Mutating a nanobody against holo-[acyl-carrier-protein] synthase

A phenylalanine near the end of a helix is the landmark of this site on holo-[acyl-carrier-protein] synthase from Bacillota. Around it lie other hydrophobic side chains, mixed with acidic and basic ones. The binder is a 122-residue nanobody. All structures and binding outcomes here are computed, and none has been measured in the lab.

Target sequence: MVKGIGIDLIEINRVKEVFLRFPQKFVERIFTEAEQDYIFSHKNLYPYLAVRFAAKEAVMKSLGCGWGEIGFKEIEVIRNDSGKPGVRLSGRALQRAKNLKITEVLISLSHSRNYGIAQAVSQ

Starting nanobody: QVQLVESGGGLVQPGGSLRLSCAASGFTSDILSMGWYRQAPGKQRELVARFGRDLGAIYADSVKGRFTISGDNAKNTVYLQMNSLKPEDTAVYYCNALSIERGRRARLPAYWGQGTQVTVSS

The predicted pose of the binder on its target:
Amino acid sequence: MVKGIGIDLIEINRVKEVFLRFPQKFVERIFTEAEQDYIFSHKNLYPYLAVRFAAKEAVMKSLGCGWGEIGFKEIEVIRNDSGKPGVRLSGRALQRAKNLKITEVLISLSHSRNYGIAQAVSQ
Amino acid sequence: QVQLVESGGGLVQPGGSLRLSCAASGFTSDILSMGWYRQAPGKQRELVARFGRDLGAIYADSVKGRFTISGDNAKNTVYLQMNSLKPEDTAVYYCNALSIERGRRARLPAYWGQGTQVTVSS
């Protein structure tokens, strides 16, 4: 039973501008070390950076909460055994999911030249 | 030894122009981005312009339309053309390079030049 849905559409260049102003502070605040390793393994890293940021927003929306309630790193975008994107929750994000009886959060990611999009389904 | 060497600073009258250069050497990892920051006395260091290999440039709002950043990938050099200079542009200008180090974990070390003084006054 679907308990929540979230979607986030983001301009890649807006995320790039935020990142490039203070790159270390941005990535250390938003992304886990594993996420950083994956993003920076790509030659054109900015779409992957942007869609992972959008994924965190989409998941937060699907849990019905805001960033004051949970941290960005508590929603980790991972690669499943199949190689597809997945989500791992920790900390307060995990507690929120447990309180809502959510057992799984599914995501789908895509990007074009200028935009990234992420959708999340909590169930 | 990683080195960033700035040049091109100096004293100029309002409305004048200067061109800053920054040459990078000694990098063993990929340079993701190069750019310019500035720090006026008593103020925090601020971004002026940044250039990356996969993008155009970004600029501080205060310099848009007046400053142009460009690069020469073959020489690991970044340039800042500063036109229509104002007294508010007076600062030490620092070259910055951001690289990616891939070992056990990815790192984003930043490197800084020694700075070059730009003074805009009558």
């Amino acid at each position: 039973m679907v308990k929540g849905i979230g979607i986030d559409l983001i301009e890649i260049n807006r995320v790039k501008e935020v990142f490039l102003r203070f790159p270390q502070k941005f990535v250390e605040r938003i992304f886990t070390e594993a996420e950083q390793d994956y993003i920076f393994s790509h030659k054109n890293l900015y779409p992957y950076l942007a869609v992972r940021f959008a994924a965190k927003e989409a998941v937060m929306k699907s849990l019905g909460c805001g960033w004051g309630e949970i941290g960005f790193k508590e929603i980790e975008v991972i690669r499943n055994d199949s190689g597809k994107p997945g989500v791992r929750l920790s900390g307060r994000a995990l507690q929120r999911a447990k309180n809502l009886k959510i057992t799984e959060v599914l995501i789908s990611l895509s990007h074009s030249r200028n935009y990234g999009i992420a959708q999340a389904v909590s169930q | 030894q990683v080195q960033l060497v700035e040049s091109g600073g100096g004293l100029v009258q309002p409305g004048g122009s200067l061109r800053l250069s920054c040459a990078a050497s000694g990098f063993t990892s990929d340079i993701l981005s190069m750019g310019w920051y500035r720090q006026a006395p008593g103020k925090q260091r601020e971004l002026v312009a940044r250039f990356g290999r996969d993008l155009g440039a970004i600029y501080a709002d205060s310099v848009k339309g007046r400053f142009t950043i460009s690069g020469d990938n073959a020489k690991n050099t970044v340039y800042l053309q500063m036109n229509s200079l104002k007294p508010e542009d007076t600062a030490v200008y620092y070259c910055n390079a951001l690289s990616i180090e891939r070992g056990r974990r990815a790192r984003l070390p930043a490197y800084w030049g020694q700075g070059t003084q730009v003074t805009v006054s009558s």

Numbering runs sequentially along each chain, not by an antibody scheme. At the start, the binder's CDR3 lies against the landmark, target F40, while CDR2 covers target L20. Every mutation is in the binder, and each candidate is compared with its parent, the best design so far.

1. R53->K changes a CDR2 arginine that only grazes target K43. Is it likely to compromise the binder's hold? Prediction: Unlikely; the hold probably stays the same. The lysine sits near K43, so one positive charge replaces another at a marginal contact. The parent stays.

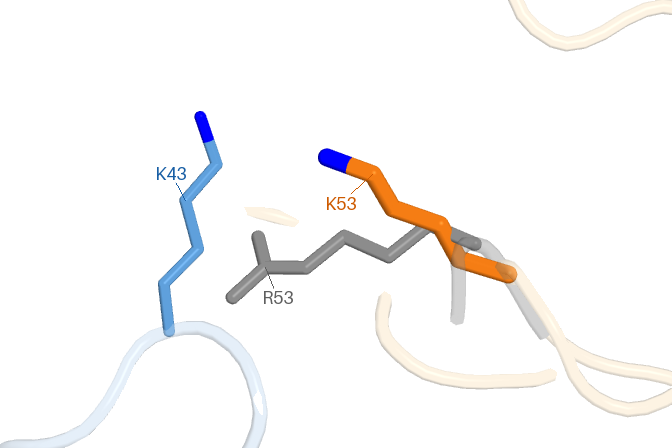
R53->K beside target K43, with the old side chain gray, the new one orange and the target's residues blue. Each close-up shows one of several predicted models, with close polar atoms joined by dashes; some don't hold up in repeat predictions, and the text doesn't count them.

2. R102->S changes a CDR3 arginine that hydrogen-bonds to the backbone of target F40. Which binds more strongly, candidate or parent? Prediction: The parent does, and it stays. The candidate has no reliably modelled placement on the target. Serine is probably too short to make the arginine's bond.

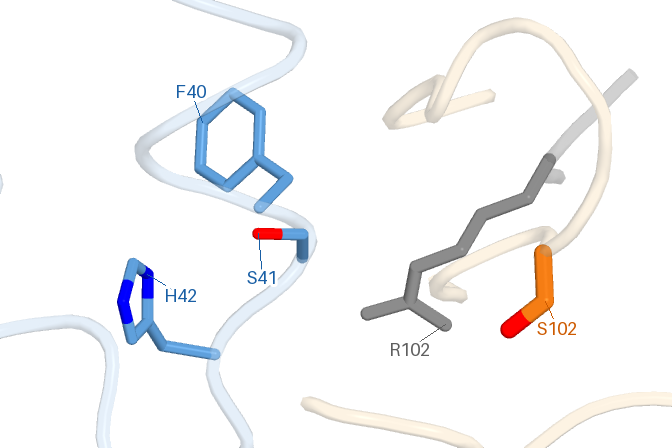
R102->S with target F40, S41 and H42.

3. D54->P changes a CDR2 aspartate in faint contact with target K16, K43, N44 and Y46. What does it do to binding? Prediction: It weakens binding, so the parent stays. The complex becomes too uncertain to read contacts from. Proline may distort the loop, and it also removes a negative charge near the target's lysines.

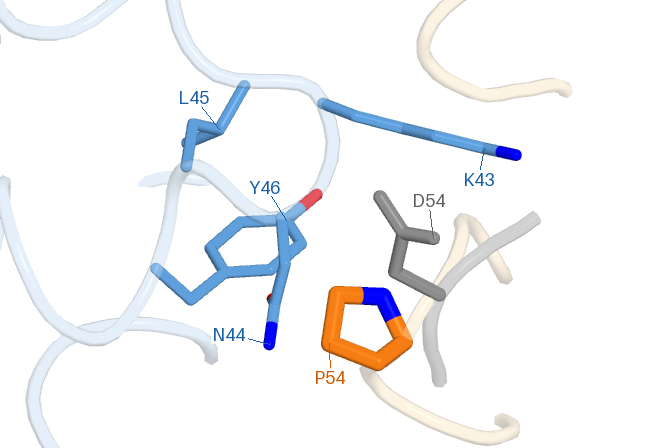
D54->P, laid onto the parent's pose, with target K43, N44, L45 and Y46.

4. I58->K changes a CDR2 isoleucine resting against target E17 and L20. Could it boost affinity? Prediction: No, it likely reduces binding, and the parent stays. No dependable binding arrangement emerges. Lysine could in principle pair with E17, but hydrophobic cover for L20 may matter more.

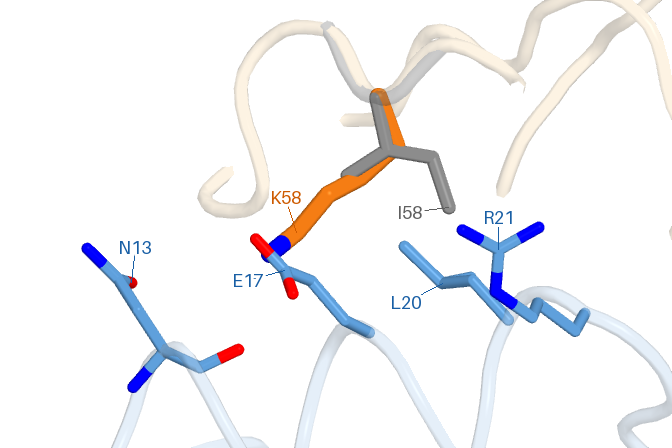
I58->K, laid onto the parent's pose, with target N13, E17, L20 and R21.

5. P109->E changes a CDR3 proline that just brushes target Q24. How well does the binder bind afterward? Prediction: Probably far better than before, and this candidate becomes the parent. The glutamate also only brushes Q24. Nearby, binder R105 gains contact with target D37, and binder L108 meets target P23 while losing its backbone hydrogen bond to Q24. The glutamate's own contacts do not explain the gain; removing proline may let the loop settle better.

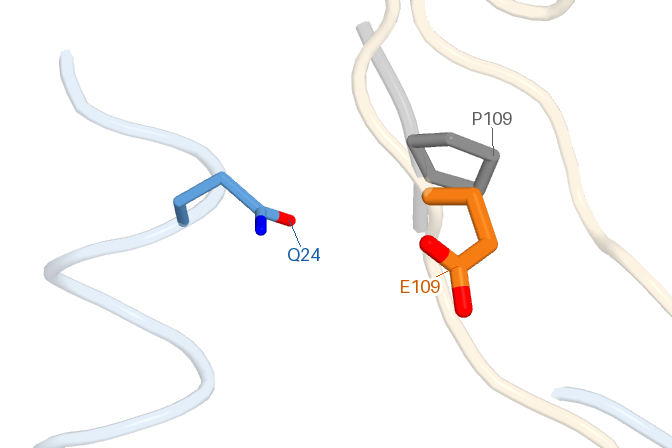
P109->E beside target Q24.

6. Y59->S changes a CDR2 tyrosine in marginal contact with target R21. Should this count as a downgrade? Prediction: No, it is essentially a lateral move, and the parent stays. The serine's backbone hydrogen-bonds to R21 with no evident benefit, and the tyrosine ring seems dispensable.

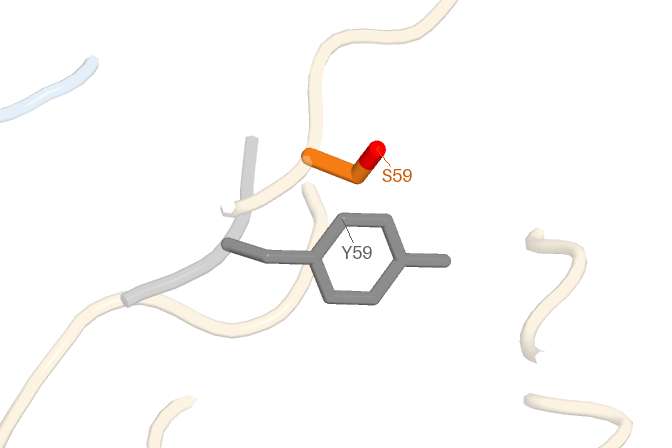
Y59->S, with no target residue close enough to be drawn.

7. L32->Y changes a CDR1 leucine that leans on target F19. Is it likely to loosen the binder's hold? Prediction: Yes, it likely does, so the parent stays. The tyrosine lies against target L45 and Y46 instead and hydrogen-bonds to Y46, which binder L55 now also touches. These additions apparently fail to repay the lost F19 contact, perhaps because the larger ring fits poorly.

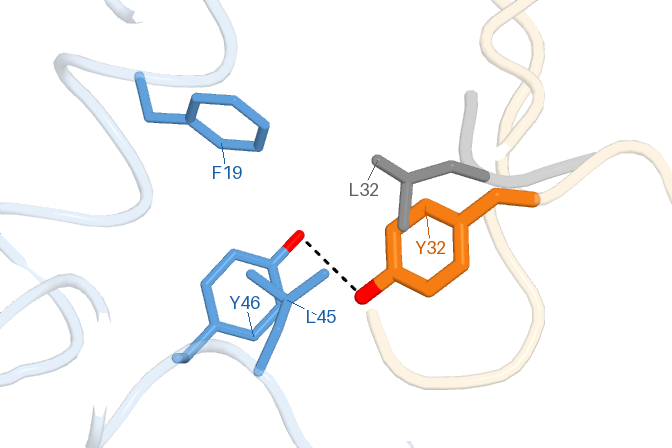
L32->Y with target F19, L45 and Y46.

8. L55->K changes a CDR2 leucine lying against target K16 and L20. How do candidate and parent rank in binding strength? Prediction: They look equivalent, and the parent stays. The lysine finds no lasting partner, and binder R105 loses contact with target E33. Binder D54, however, forms a salt bridge with K16, which may offset the losses.

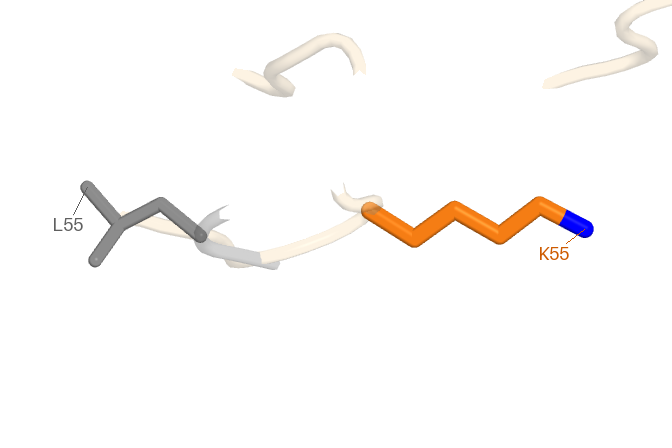
L55->K, with the parent laid onto the new pose and no target residue close enough to be drawn.

9. L55->K and R102->I together change the leucine on target K16 and L20 and the arginine bonded to the backbone of target F40. What do they do to binding? Prediction: They weaken it greatly, and the parent stays. Neither new residue keeps a stable target contact, and the shifts at binder D54 and R105 repeat those of candidate 8. Since L55->K alone is predicted to be neutral, R102->I is the likely cause. Isoleucine's side chain cannot hydrogen-bond, which fits the idea that this position needs a long donor.

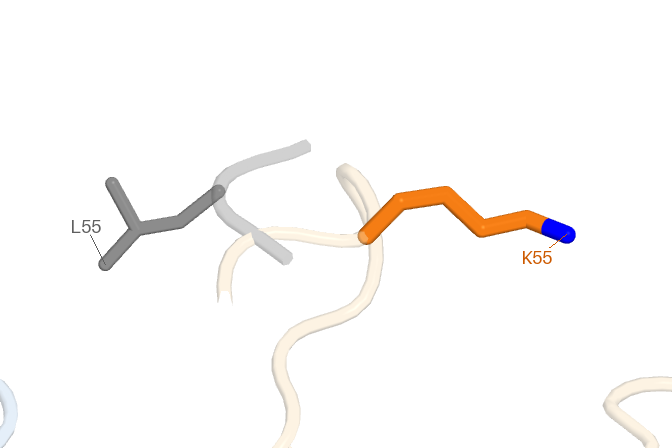
The L55->K mutation of this pair, with the parent laid onto the new pose and no target residue close enough to be drawn.

10. S33->A changes a CDR1 serine that lightly touches target L20. Could it raise affinity? Prediction: Yes, it likely does, and this candidate becomes the parent. The alanine touches L20 just as lightly, and binder K64 now approaches the like-charged target R21. The contacts do not explain the gain, though shedding a hydroxyl beside a leucine may help.

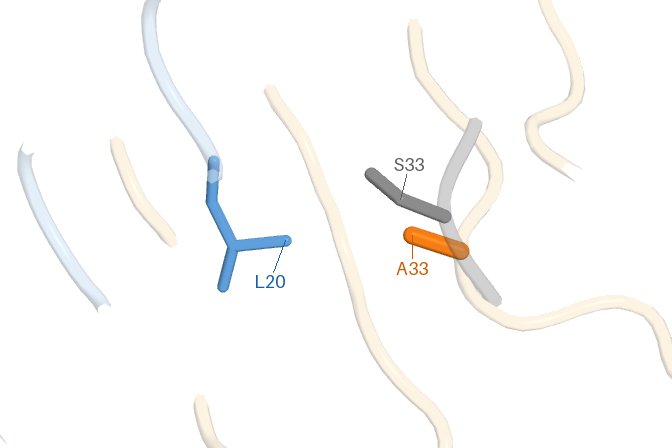
S33->A beside target L20.

11. A110->E changes a CDR3 alanine at the fringe of target Q24. How well does the resulting binder bind? Prediction: Probably about as well as before, so the parent stays. The glutamate settles against Q24, and binder L108 regains its backbone hydrogen bond to that residue. Extra contact with this polar side chain seems to add little.

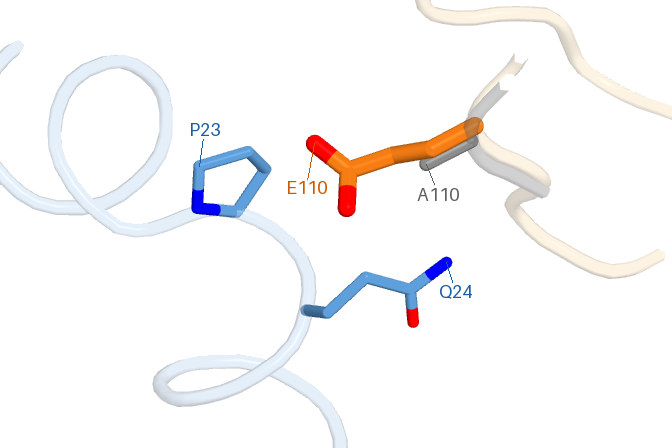
A110->E with target P23 and Q24.

12. I58->L and A106->N come together. The CDR2 isoleucine now rests on target L20 and R21, while the CDR3 alanine touches target F40 and hydrogen-bonds through its backbone to target D37. Is the pair a downgrade? Prediction: No, it is an upgrade and becomes the parent. The leucine keeps the isoleucine's partners and, unlike the earlier lysine, its hydrophobic character. The asparagine keeps the alanine's contacts, nestles against D37 and adds hydrogen bonds to its side chain and backbone. An amide suits an acidic partner, but neither mutation is tested alone, so the credit stays with the pair.

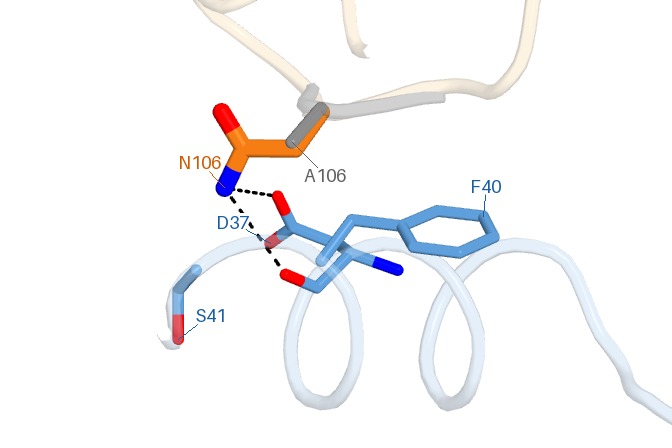
The A106->N mutation of this pair, with target D37, F40 and S41.

13. G52->V changes a CDR2 glycine with no persistent target contact. Would it compromise the hold? Prediction: Yes, it likely would, and the parent stays. The valine reaches target L20, but binder R50 and L58 stop packing there, and binder D54 loses a backbone hydrogen bond to target K16. Binder R50 and R102 gain bonds to the backbones of target R21 and H42, respectively, and binder L98 meets target Q24. The added bulk probably displaces neighbors that already cover L20 well.

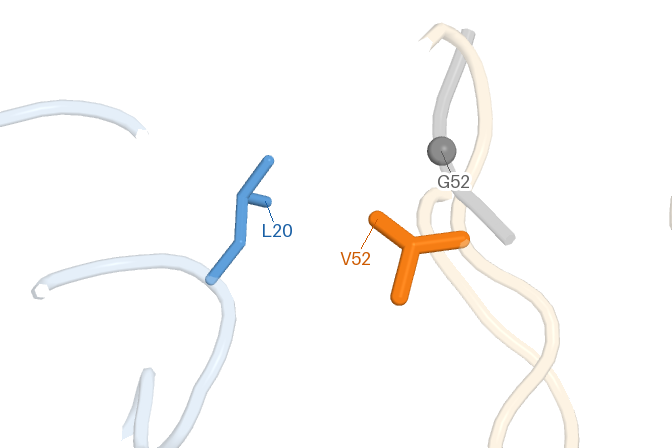
G52->V beside target L20.

14. L108->N changes a CDR3 leucine nestled among target F19, P23 and F40. Which is the stronger binder, candidate or parent? Prediction: The parent, by a wide margin, so it stays. The candidate's position on the target cannot be modelled with confidence. Asparagine is close to leucine in size, but its polar amide probably suits this hydrophobic patch poorly.

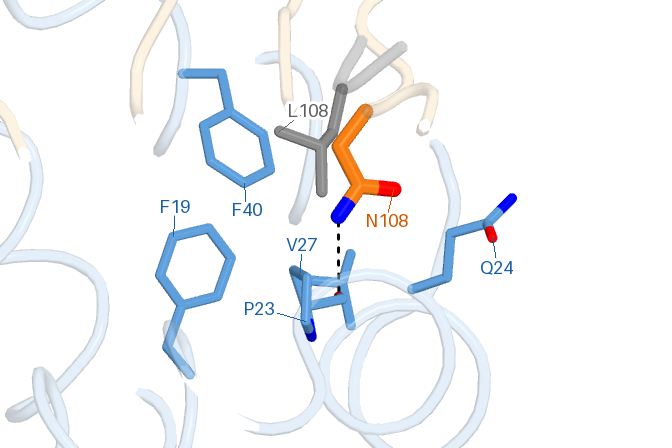
L108->N with target F19, P23, Q24, V27 and F40.

15. L108->I changes the same leucine among target F19, P23 and F40. What effect does it have on binding? Prediction: It weakens binding greatly, and the parent stays. The isoleucine keeps those partners and adds target Q24. Binder L32 gains contact with target L45, while binder N106 loses a hydrogen bond to target D37. These shifts hardly explain so large a drop. Shape may matter as well as hydrophobicity, since isoleucine branches closer to the backbone.

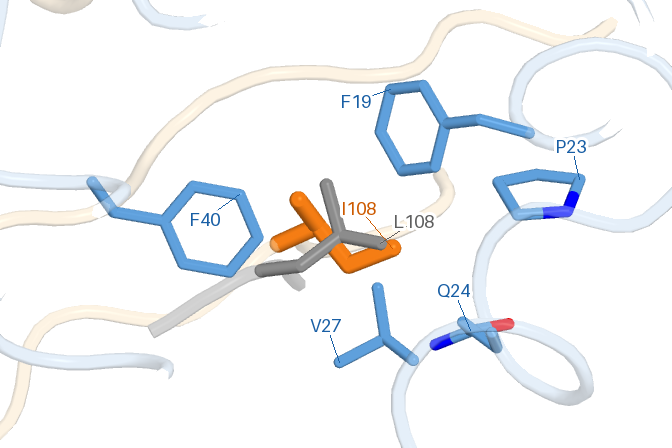
L108->I with target F19, P23, Q24, V27 and F40.

16. S29->Y and A110->E change a CDR1 serine with no regular target contact and the alanine that grazes target Q24. Could they boost affinity? Prediction: No, binding likely stays level, and the parent stays. The tyrosine finds no steady partner, and the glutamate again lies against Q24, restoring the backbone bond from binder L108. Binder L32 gains target L45, and binder N106 loses a bond to target D37. Both mutated positions appear peripheral.

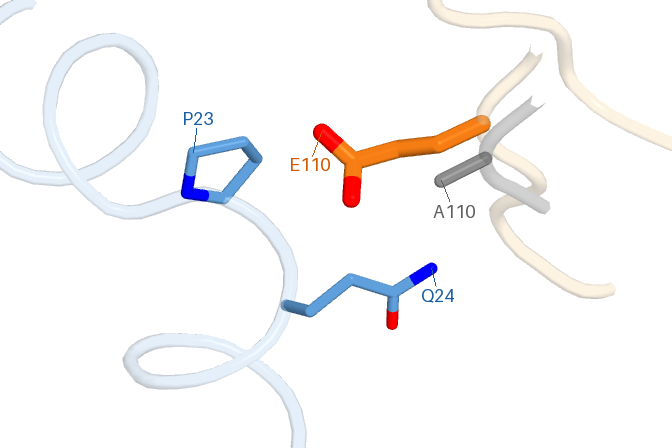
The A110->E mutation of this pair, with target P23 and Q24.

The best design overall is candidate 12, which carries S33->A, I58->L, A106->N and P109->E. It has a confidently modelled interface and is predicted to bind far better than the starting nanobody.

Final nanobody: QVQLVESGGGLVQPGGSLRLSCAASGFTSDILAMGWYRQAPGKQRELVARFGRDLGALYADSVKGRFTISGDNAKNTVYLQMNSLKPEDTAVYYCNALSIERGRRNRLEAYWGQGTQVTVSS

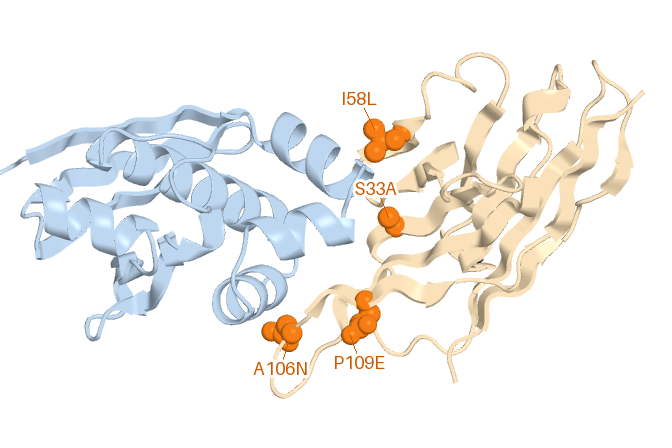
The final complex, with the target pale blue, the binder pale orange and the side chains that differ from the start as orange spheres.

What does this target want from a binder? The predictions favor hydrophobic side chains of the right shape on target F19, P23 and F40. That means leucine at binder 108, where both asparagine and isoleucine fare far worse, and leucine over tyrosine at 32, with binder L98 and I100 as untested support. Around target L20, they favor a hydrophobic residue at binder 58, alanine at 33 and glycine at 52.

Among polar contacts, the predictions favor arginine at binder 102 to reach the backbone of target F40. Asparagine at 106 suits target D37, although its predicted benefit is shown only alongside leucine at 58. Glutamate is strongly favored over proline at binder 109, possibly through loop shape. Binder positions 29, 53, 55, 59 and 110 tolerate the replacements tried. The predictions argue against proline at 54, lysine at 58, and added bulk that wins new contacts by displacing existing ones on target F19 or L20.